# A nanobody against an Alba-like protein from Aeropyrum

A threonine sits in the middle of this binding site, on a helix lined with hydrophobic and charged side chains and flanked by a loop. The target is the DNA/RNA-binding protein Alba-like domain-containing protein from Aeropyrum, possibly a single domain of it.

Target sequence: MPQRGFIRVKDGVNPEDLAITLVVECKERGRVRLRAVGSEVCTLFESLRIAQETLGRQLKIQILDIKPNFSGPTRETEIVVEASLDE

Starting nanobody: EVQLVESGGGLVQAGGSLRLSCAASGSTIKNAYMRWYRQAPGKQRELVASISSLDVTDYVDSVKGRFTISRDNAENTLYLQMNSLKPEDTAVYYCWDIRLRGRLIEYWGQGTQVTVSS

This is the structural model for those sequences.
């Protein structure tokens, strides 16, 4: 399958459902890139933990970007993360 | 236990349309990672379409623009809308679901036959 761009973490997705997407995307495409804002960041990292447990191995996790929102009304930070199966 | 039951297959002329349904029971399909596969006689089962827990859809090149995967959370049903059907689309179509229940568990439906006549 061709590589895809960044996937937005949805508000309200539970970490186990997101972990399934992480595992499947990593196995089939070698890596997955995600964008998360605010509370979605916590969901993303819990999902990464579950995905590693499910795979029985560590994922290579890279933070590609951090965009603090210092001037917006919510002041929520956006993070862009890549997880991959590179050993 | 998750059970998947496909329906909506049949015989159709080339250029026609069908909508396949996959009724799920035993668990909600909201945010589930689900797929449609197909298997033509004498060939290996192949991926047709997928929808991720984030609602990202993907399609094999031969069906892009003709097929649409979707789900109805209220009816707990996954769909495959198939338009502009070709004889090459003749196959048994299977619904697929993967869950985390301590480990990854795959669920398959029984399949529904789609036959496209020239």
């Amino acid at each position: 399958m061709p590589q895809r761009g960044f996937i937005r973490v949805k508000d309200g997705v539970n970490p186990e459902d997101l972990a399934i997407t992480l595992v499947v995307e990593c196995k089939e495409r070698g890596r997955v890139r995600l964008r998360a804002v605010g509370s979605e960041v916590c969901t993303l990292f819990e999902s990464l933990r579950i995905a590693q447990e499910t795979l029985g191995r560590q994922l290579k996790i890279q933070i590609l970007d951090i965009k603090p929102n210092f001037s917006g009304p919510t002041r929520e930070t956006e993070i862009v993360v890549e997880a991959s199966l590179d050993e | 236990e998750v059970q998947l039951v496909e329906s909506g297959g049949g015989l159709v002329q080339a250029g026609g349309s069908l909508r396949l349904s996959c009724a799920a029971s035993g668990s909600t399909i909201k945010n589930a990672y689900m797929r449609w596969y197909r298997q033509a006689p004498g060939k290996q089962r192949e991926l047709v379409a997928s929808i991720s827990s984030l609602d990202v859809t993907d399609y094999v090149d031969s069906v892009k623009g003709r097929f649409t995967i979707s789900r109805d959370n209220a009816e707990n049903t996954l769909y495959l809308q198939m338009n502009s059907l070709k004889p090459e689309d003749t196959a048994v179509y299977y619904c697929w679901d993967i869950r985390l229940r301590g480990r990854l568990i795959e669920y398959w439906g029984q399949g529904t036959q789609v036959t496209v006549s020239s």

Structures and outcomes here are all computed, so each verdict reflects a predicted interface and not a measured affinity. Numbering is sequential along each chain and follows no antibody scheme. Every mutation is in the nanobody, whose binding loops are CDR1, CDR2 and CDR3. Each candidate is built from and compared with the best design so far, called the parent.

## The binding loops along the target helix

What do S52->E, V56->N and I105->T do? In CDR2, S52 grazes target T21 and V56 rests on target I7, while I105 in CDR3 has no lasting contact.

Result: The candidate scores above the starting design and becomes the parent. E52 lies against target T21 and hydrogen-bonds to it, perhaps thanks to its longer reach, while N56 touches only lightly. Binder L54 gains a backbone hydrogen bond to target K10 and binder I98 meets target V24, although binder D58 loses its salt bridge to target R4.

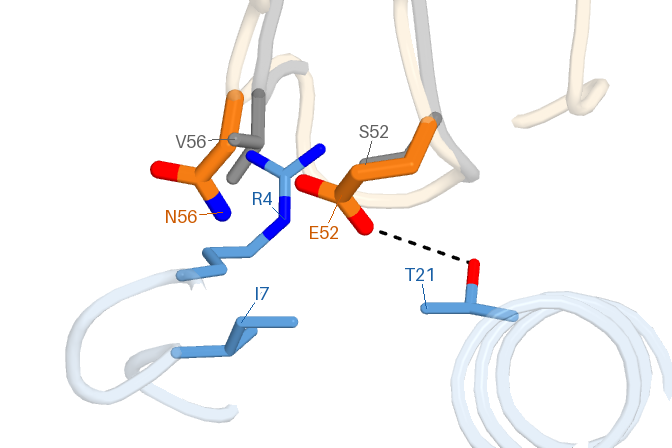
S52->E and V56->N near target R4, I7 and T21, with old side chains gray, new ones orange and target residues blue. Only one of the repeated predictions is pictured each time, with dashes for its possible hydrogen bonds; the text counts only contacts that most of the models share.

What about A32->K with L104->V? A32 in CDR1 has no steady partner, and L104 in CDR3 leans on target V23 and T54.

Result: This pair outperforms the parent in silico and is carried forward. K32 forms a salt bridge with target D17, and binder N31 picks up target V13. Since V104 only brushes target I20 and T54, the new charge pair is the likelier cause, though it is not tested alone.

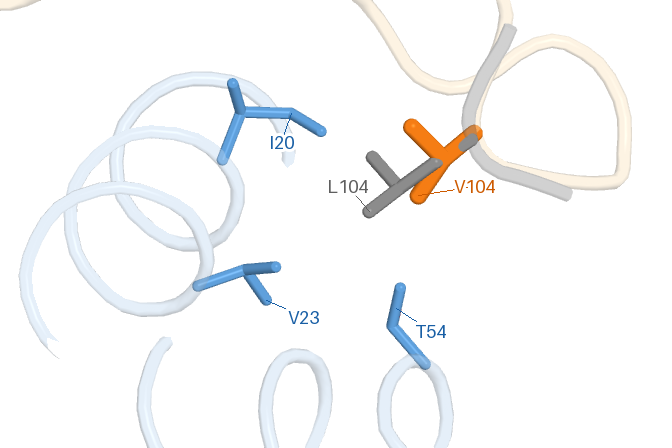
L104->V beside target I20, V23 and T54.

How do Y33->K and I98->V fare? Y33 in CDR1 covers target I20, T21 and V24 and hydrogen-bonds to target E25. I98 in CDR3 also touches target V24.

Result: The candidate is predicted to bind far more weakly. K33 pairs with target E25 but sits near the positive target R4. The pose shifts, bringing binder E52 close to target E25 and costing CDR1 packing against target V13 and D17. These like-charge encounters and losses probably outweigh the new attraction.

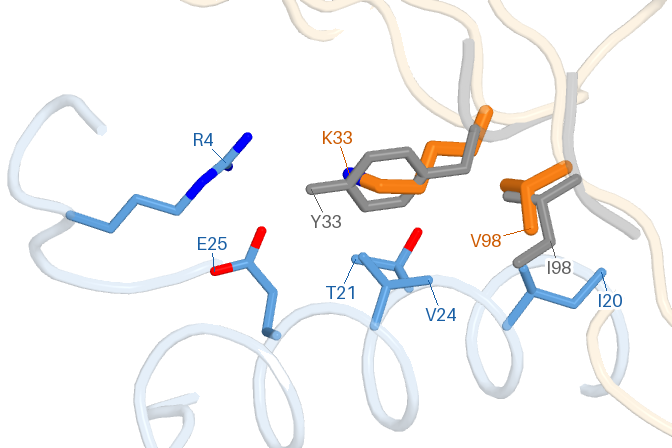
Y33->K and I98->V with target R4, I20, T21, V24 and E25.

What follows from N31->H, M34->L and T57->V? In CDR1, N31 contacts target V13 and D17, and M34 has no regular contact. T57 in CDR2 skims target R4.

Result: The candidate comes out ahead in the prediction and is the new parent. H31 keeps both contacts and adds target D11, while L34 and V57 add none. The ring's wider coverage may offset the hydrogen bonds lost from binder E52 to target T21 and from binder S53 to target D17, but the other mutations could contribute.

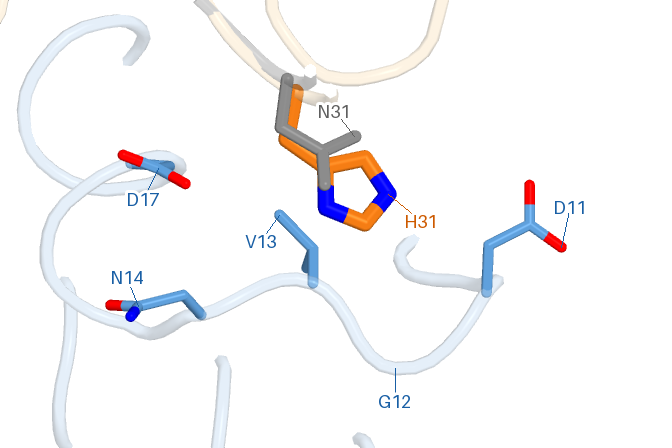
N31->H beside target D11, G12, V13, N14 and D17.

## Around target T21, E28 and R29

What happens with E52->S, S53->R and D58->E, all in CDR2? E52 sits against target I7 and T21, S53 hydrogen-bonds to that threonine through backbone and side chain, and D58 pairs with target R29.

Result: The candidate scores far below the parent. No reliable binding pose emerges, so the cause is uncertain. Arginine may simply be too large for the serine's place.

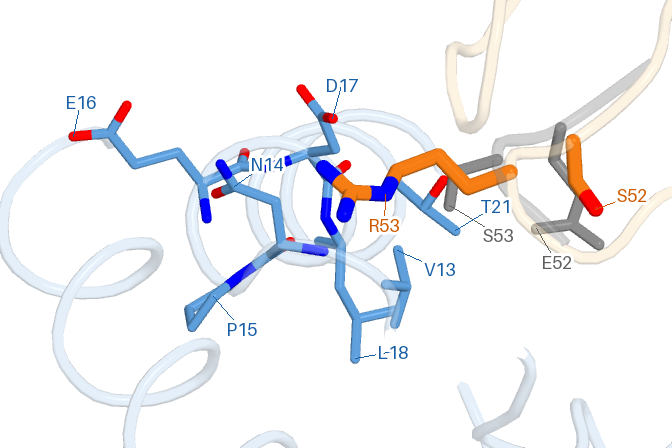
S53->R and E52->S laid onto the parent's pose, near target V13, N14, D17, L18 and T21.

How about Y33->H, R35->K and L100->I? Y33 meets target T21, V24 and E25, R35 in CDR1 forms a salt bridge with target E28, and L100 in CDR3 rests on target E16 and I20.

Result: Predicted binding is far worse, and the nanobody cannot be placed with confidence. Each mutation keeps some of the old chemistry, which suggests that exact shape matters at one or more of these positions.

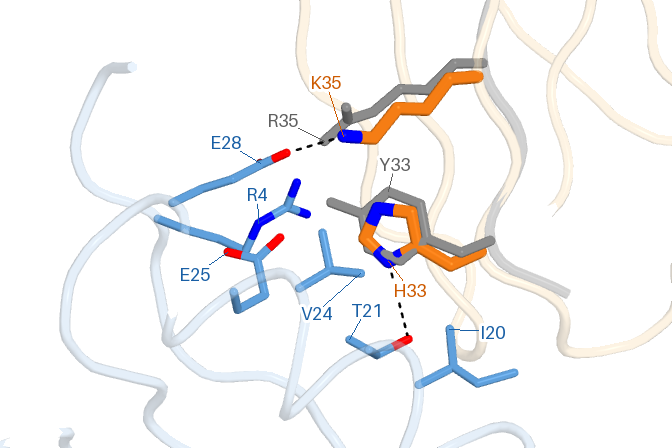
Y33->H and R35->K with target T21, V24, E25 and E28.

## The target loop and nearby D17

What do K30->F, H31->Y and L54->Q bring? K30 in CDR1 grazes target D17, H31 spans target D11, V13 and D17, and L54 in CDR2 nestles among target I7, K10 and V13.

Result: This candidate underperforms in silico by a wide margin and has no dependable pose. A polar glutamine may suit the leucine's largely hydrophobic surroundings poorly, though either new aromatic ring could also be responsible.

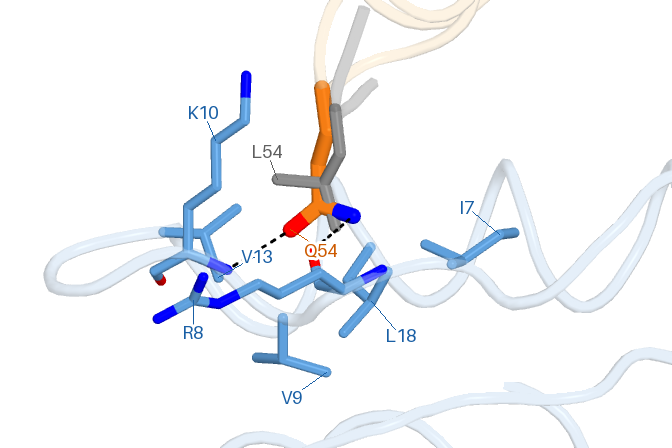
L54->Q among target I7, K10, V13 and L18.

Where do H31->W, E52->L and I98->W lead? H31 lies on target D11, V13 and D17, E52 on target I7 and T21, and I98 on target I20 and V24.

Result: The prediction puts the candidate far behind, without a trustworthy structure to explain why. Crowding by the bulky tryptophans is one plausible reason.

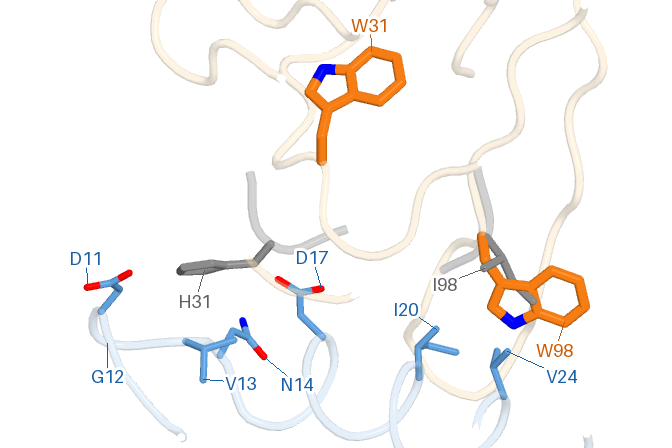
H31->W and I98->W laid onto the parent's pose, near target D11, V13, D17, I20 and V24.

What is the effect of H31->N, K32->A and E52->N? H31 touches target D11, V13 and D17, K32 pairs with that last aspartate, and E52 meets target I7 and T21.

Result: The candidate is predicted to bind much more weakly. N31 keeps only target D17, A32 has no stable contact, and N52 keeps only target T21. Binder S53 and L54 regain hydrogen bonds, apparently too little to replace the salt bridge and packing.

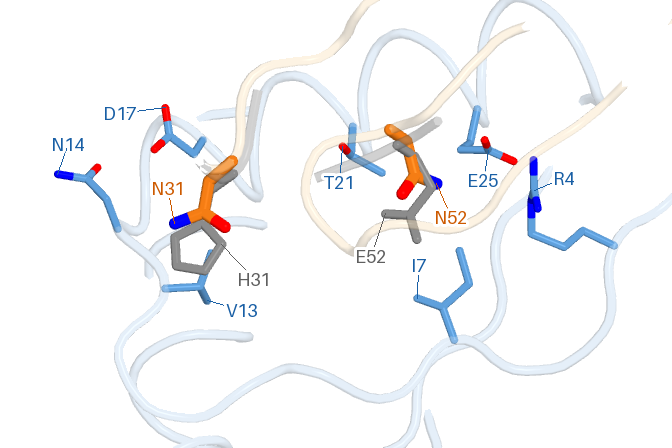
H31->N and E52->N near target I7, V13, N14, D17 and T21.

What if H31->N and E52->N come with N56->T instead? H31 and E52 start from the same contacts, and N56 brushes target R4 and I7.

Result: This version scores below the parent. Contacts from position 31 to target D11 and from position 52 to target I7 disappear, while T56 stays peripheral. The drop is smaller than the previous one, consistent with a benefit from keeping K32, although position 56 differs too.

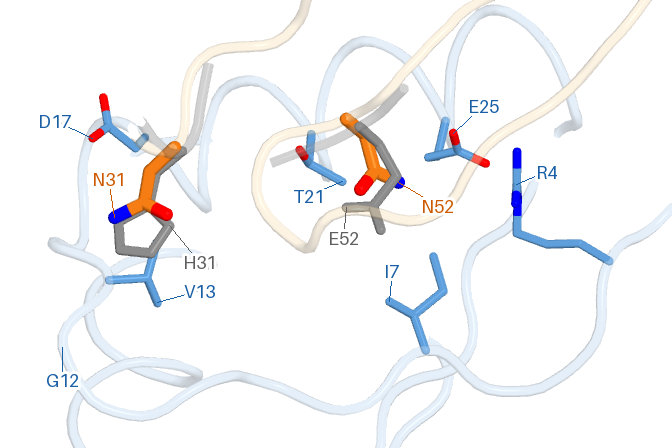
H31->N and E52->N near target I7, G12, V13, D17 and T21.

How do S53->V and L54->D play out? S53 hydrogen-bonds to target T21, and L54 fits against target I7, K10 and V13.

Result: The pair comes out far behind in the prediction. D54 makes hydrogen bonds involving the backbone at target R8 and K10, but V53 makes none to target T21. Binder H31 loses target D11 and D17, and binder E52 approaches the like-charged target E25. The new grip on the loop seems not to repay these costs.

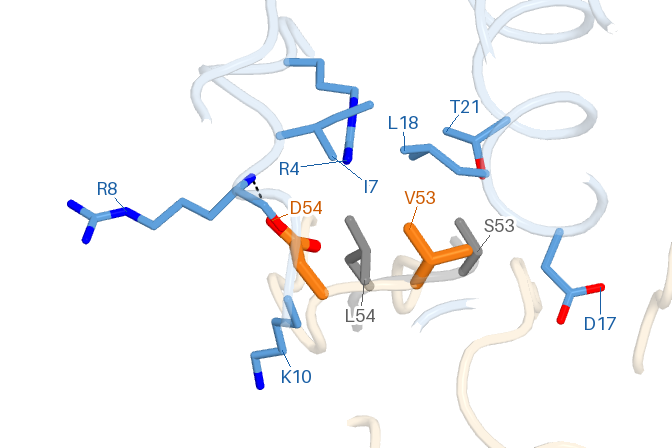
L54->D and S53->V with target I7, R8, K10, D17, L18 and T21.

What comes of Y33->N, L54->Y and N56->E? Y33 engages target T21, V24 and E25, L54 contacts target I7, K10 and V13, and N56 lightly touches target R4 and I7.

Result: The candidate scores far below the parent, and its placement is unresolved. Removing a ring from the helix face while adding one at the loop may spoil both fits.

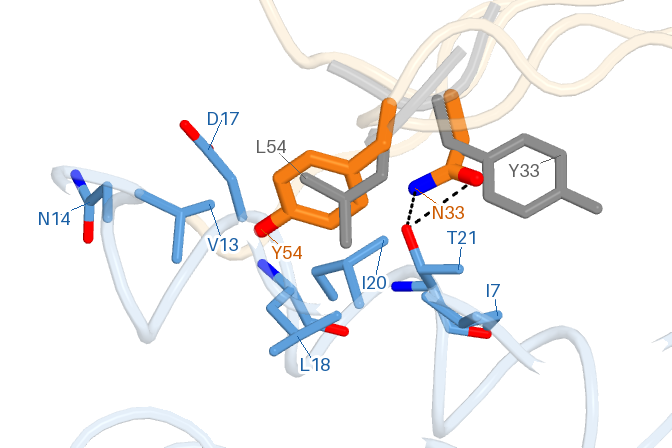
L54->Y and Y33->N near target I7, V13, L18, I20 and T21.

## The helix face and its edges

What about H31->N with I98->V? H31 covers target D11, V13 and D17, and I98 presses on target I20 and V24.

Result: The candidate underperforms the parent in silico. N31 retains only target D17, the shorter V98 scarcely reaches the helix, and binder L100 loses target E16. Hydrogen bonds return in CDR2, yet the lost packing appears to matter more.

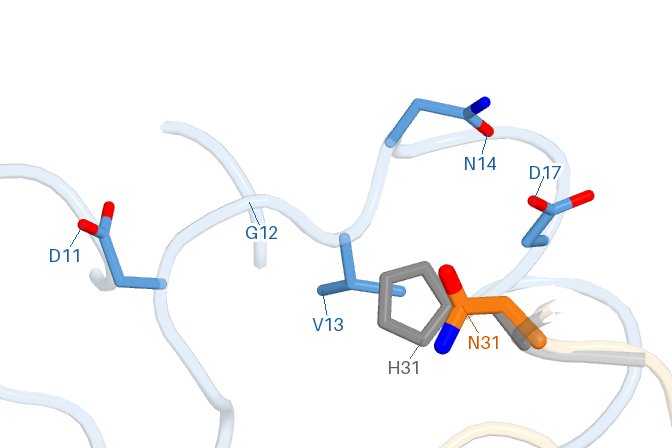
N31 in place of H31 (H31->N), beside target D11, G12, V13, N14 and D17.

What do E52->D and S53->G change? E52 rests on target I7 and T21, and S53 hydrogen-bonds to the same threonine.

Result: Binding is predicted to be far weaker. D52 gains a salt bridge with target R4 but leaves target I7, and G53 hardly touches target T21. Binder V104 now sits against target I20. Losing the serine's hydrogen bonds, along with glycine's added flexibility, may dominate.

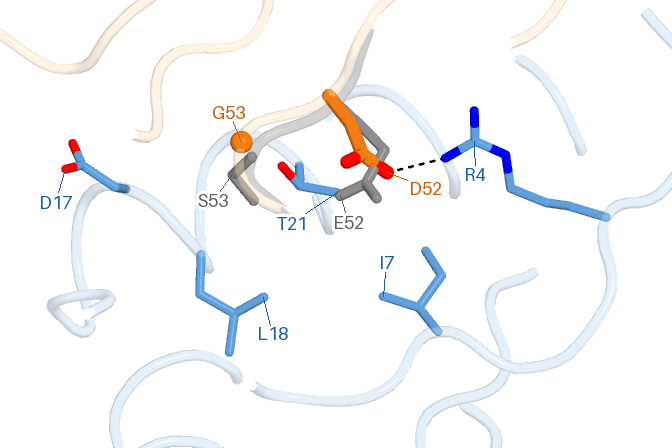
E52->D and S53->G with target R4, I7, D17, L18 and T21.

How do R35->K, N56->Y and D58->W fare? R35 and D58 form salt bridges with target E28 and R29 respectively, while N56 skims target R4 and I7.

Result: The candidate falls far behind in the prediction, with no convincing pose. Tryptophan cannot replace the aspartate's charge, and lysine may not reproduce the arginine's geometry, but neither effect is isolated.

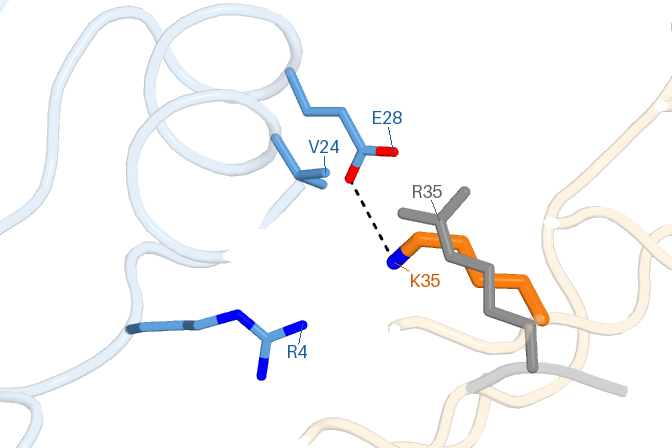
R35->K near target R4, V24 and E28.

What happens with L54->M, V57->K and L100->F? L54 lies among target I7, K10 and V13, V57 grazes target R4, and L100 touches target E16 and I20.

Result: This candidate is predicted to bind much worse. Neither M54 nor K57 holds a contact, F100 trades target I20 for target I50, and binder H31 loses target D11. A loosened hold on the target loop is a likely cause.

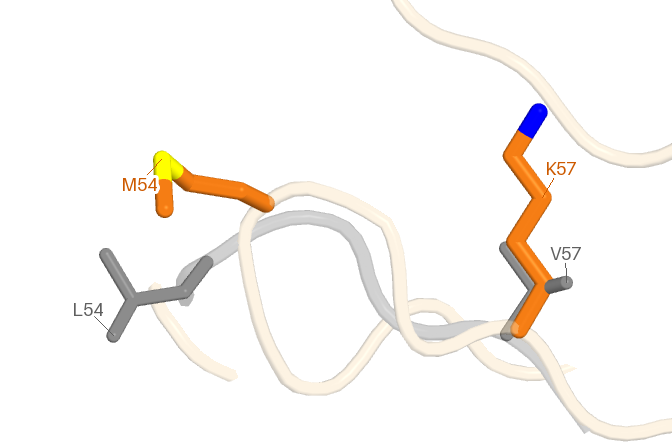
L54->M and V57->K, with the parent laid onto the candidate's pose.

## The whole interface

The best design is the fourth candidate, which scores far above the start in the prediction. It carries N31->H, A32->K, M34->L, S52->E, V56->N, T57->V, L104->V and I105->T.

Final sequence: EVQLVESGGGLVQAGGSLRLSCAASGSTIKHKYLRWYRQAPGKQRELVASIESLDNVDYVDSVKGRFTISRDNAENTLYLQMNSLKPEDTAVYYCWDIRLRGRVTEYWGQGTQVTVSS

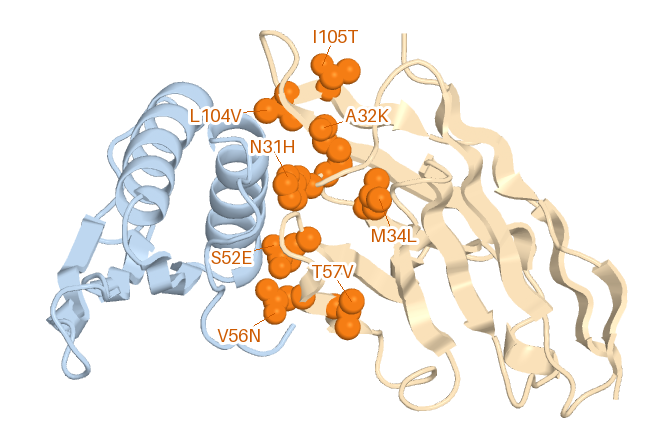
The final complex, with the target pale blue, the binder pale orange and side chains that differ from the start as orange spheres.

The predictions favor a binder that holds the target's helix and loop together. On the helix, they favor a small hydrogen-bonding serine at binder position 53 for target T21, a tyrosine at 33 for target V24 and E25, and aliphatic I98 and L100 around target I20. Toward the loop, they favor histidine at 31 across target D11 and V13, a glutamate at 52 long enough to reach target I7, and a hydrophobic leucine at 54. Binder K32, R35 and D58 supply opposite charges for target D17, E28 and R29.

Because the mutations come in groups, these preferences are inferences. The predictions argue against crowding the close contacts with bulky side chains, shortening those that pack, and bringing like charges together near target R4 or E25. They also disfavor gaining a hydrogen bond or salt bridge at the expense of the surrounding fit.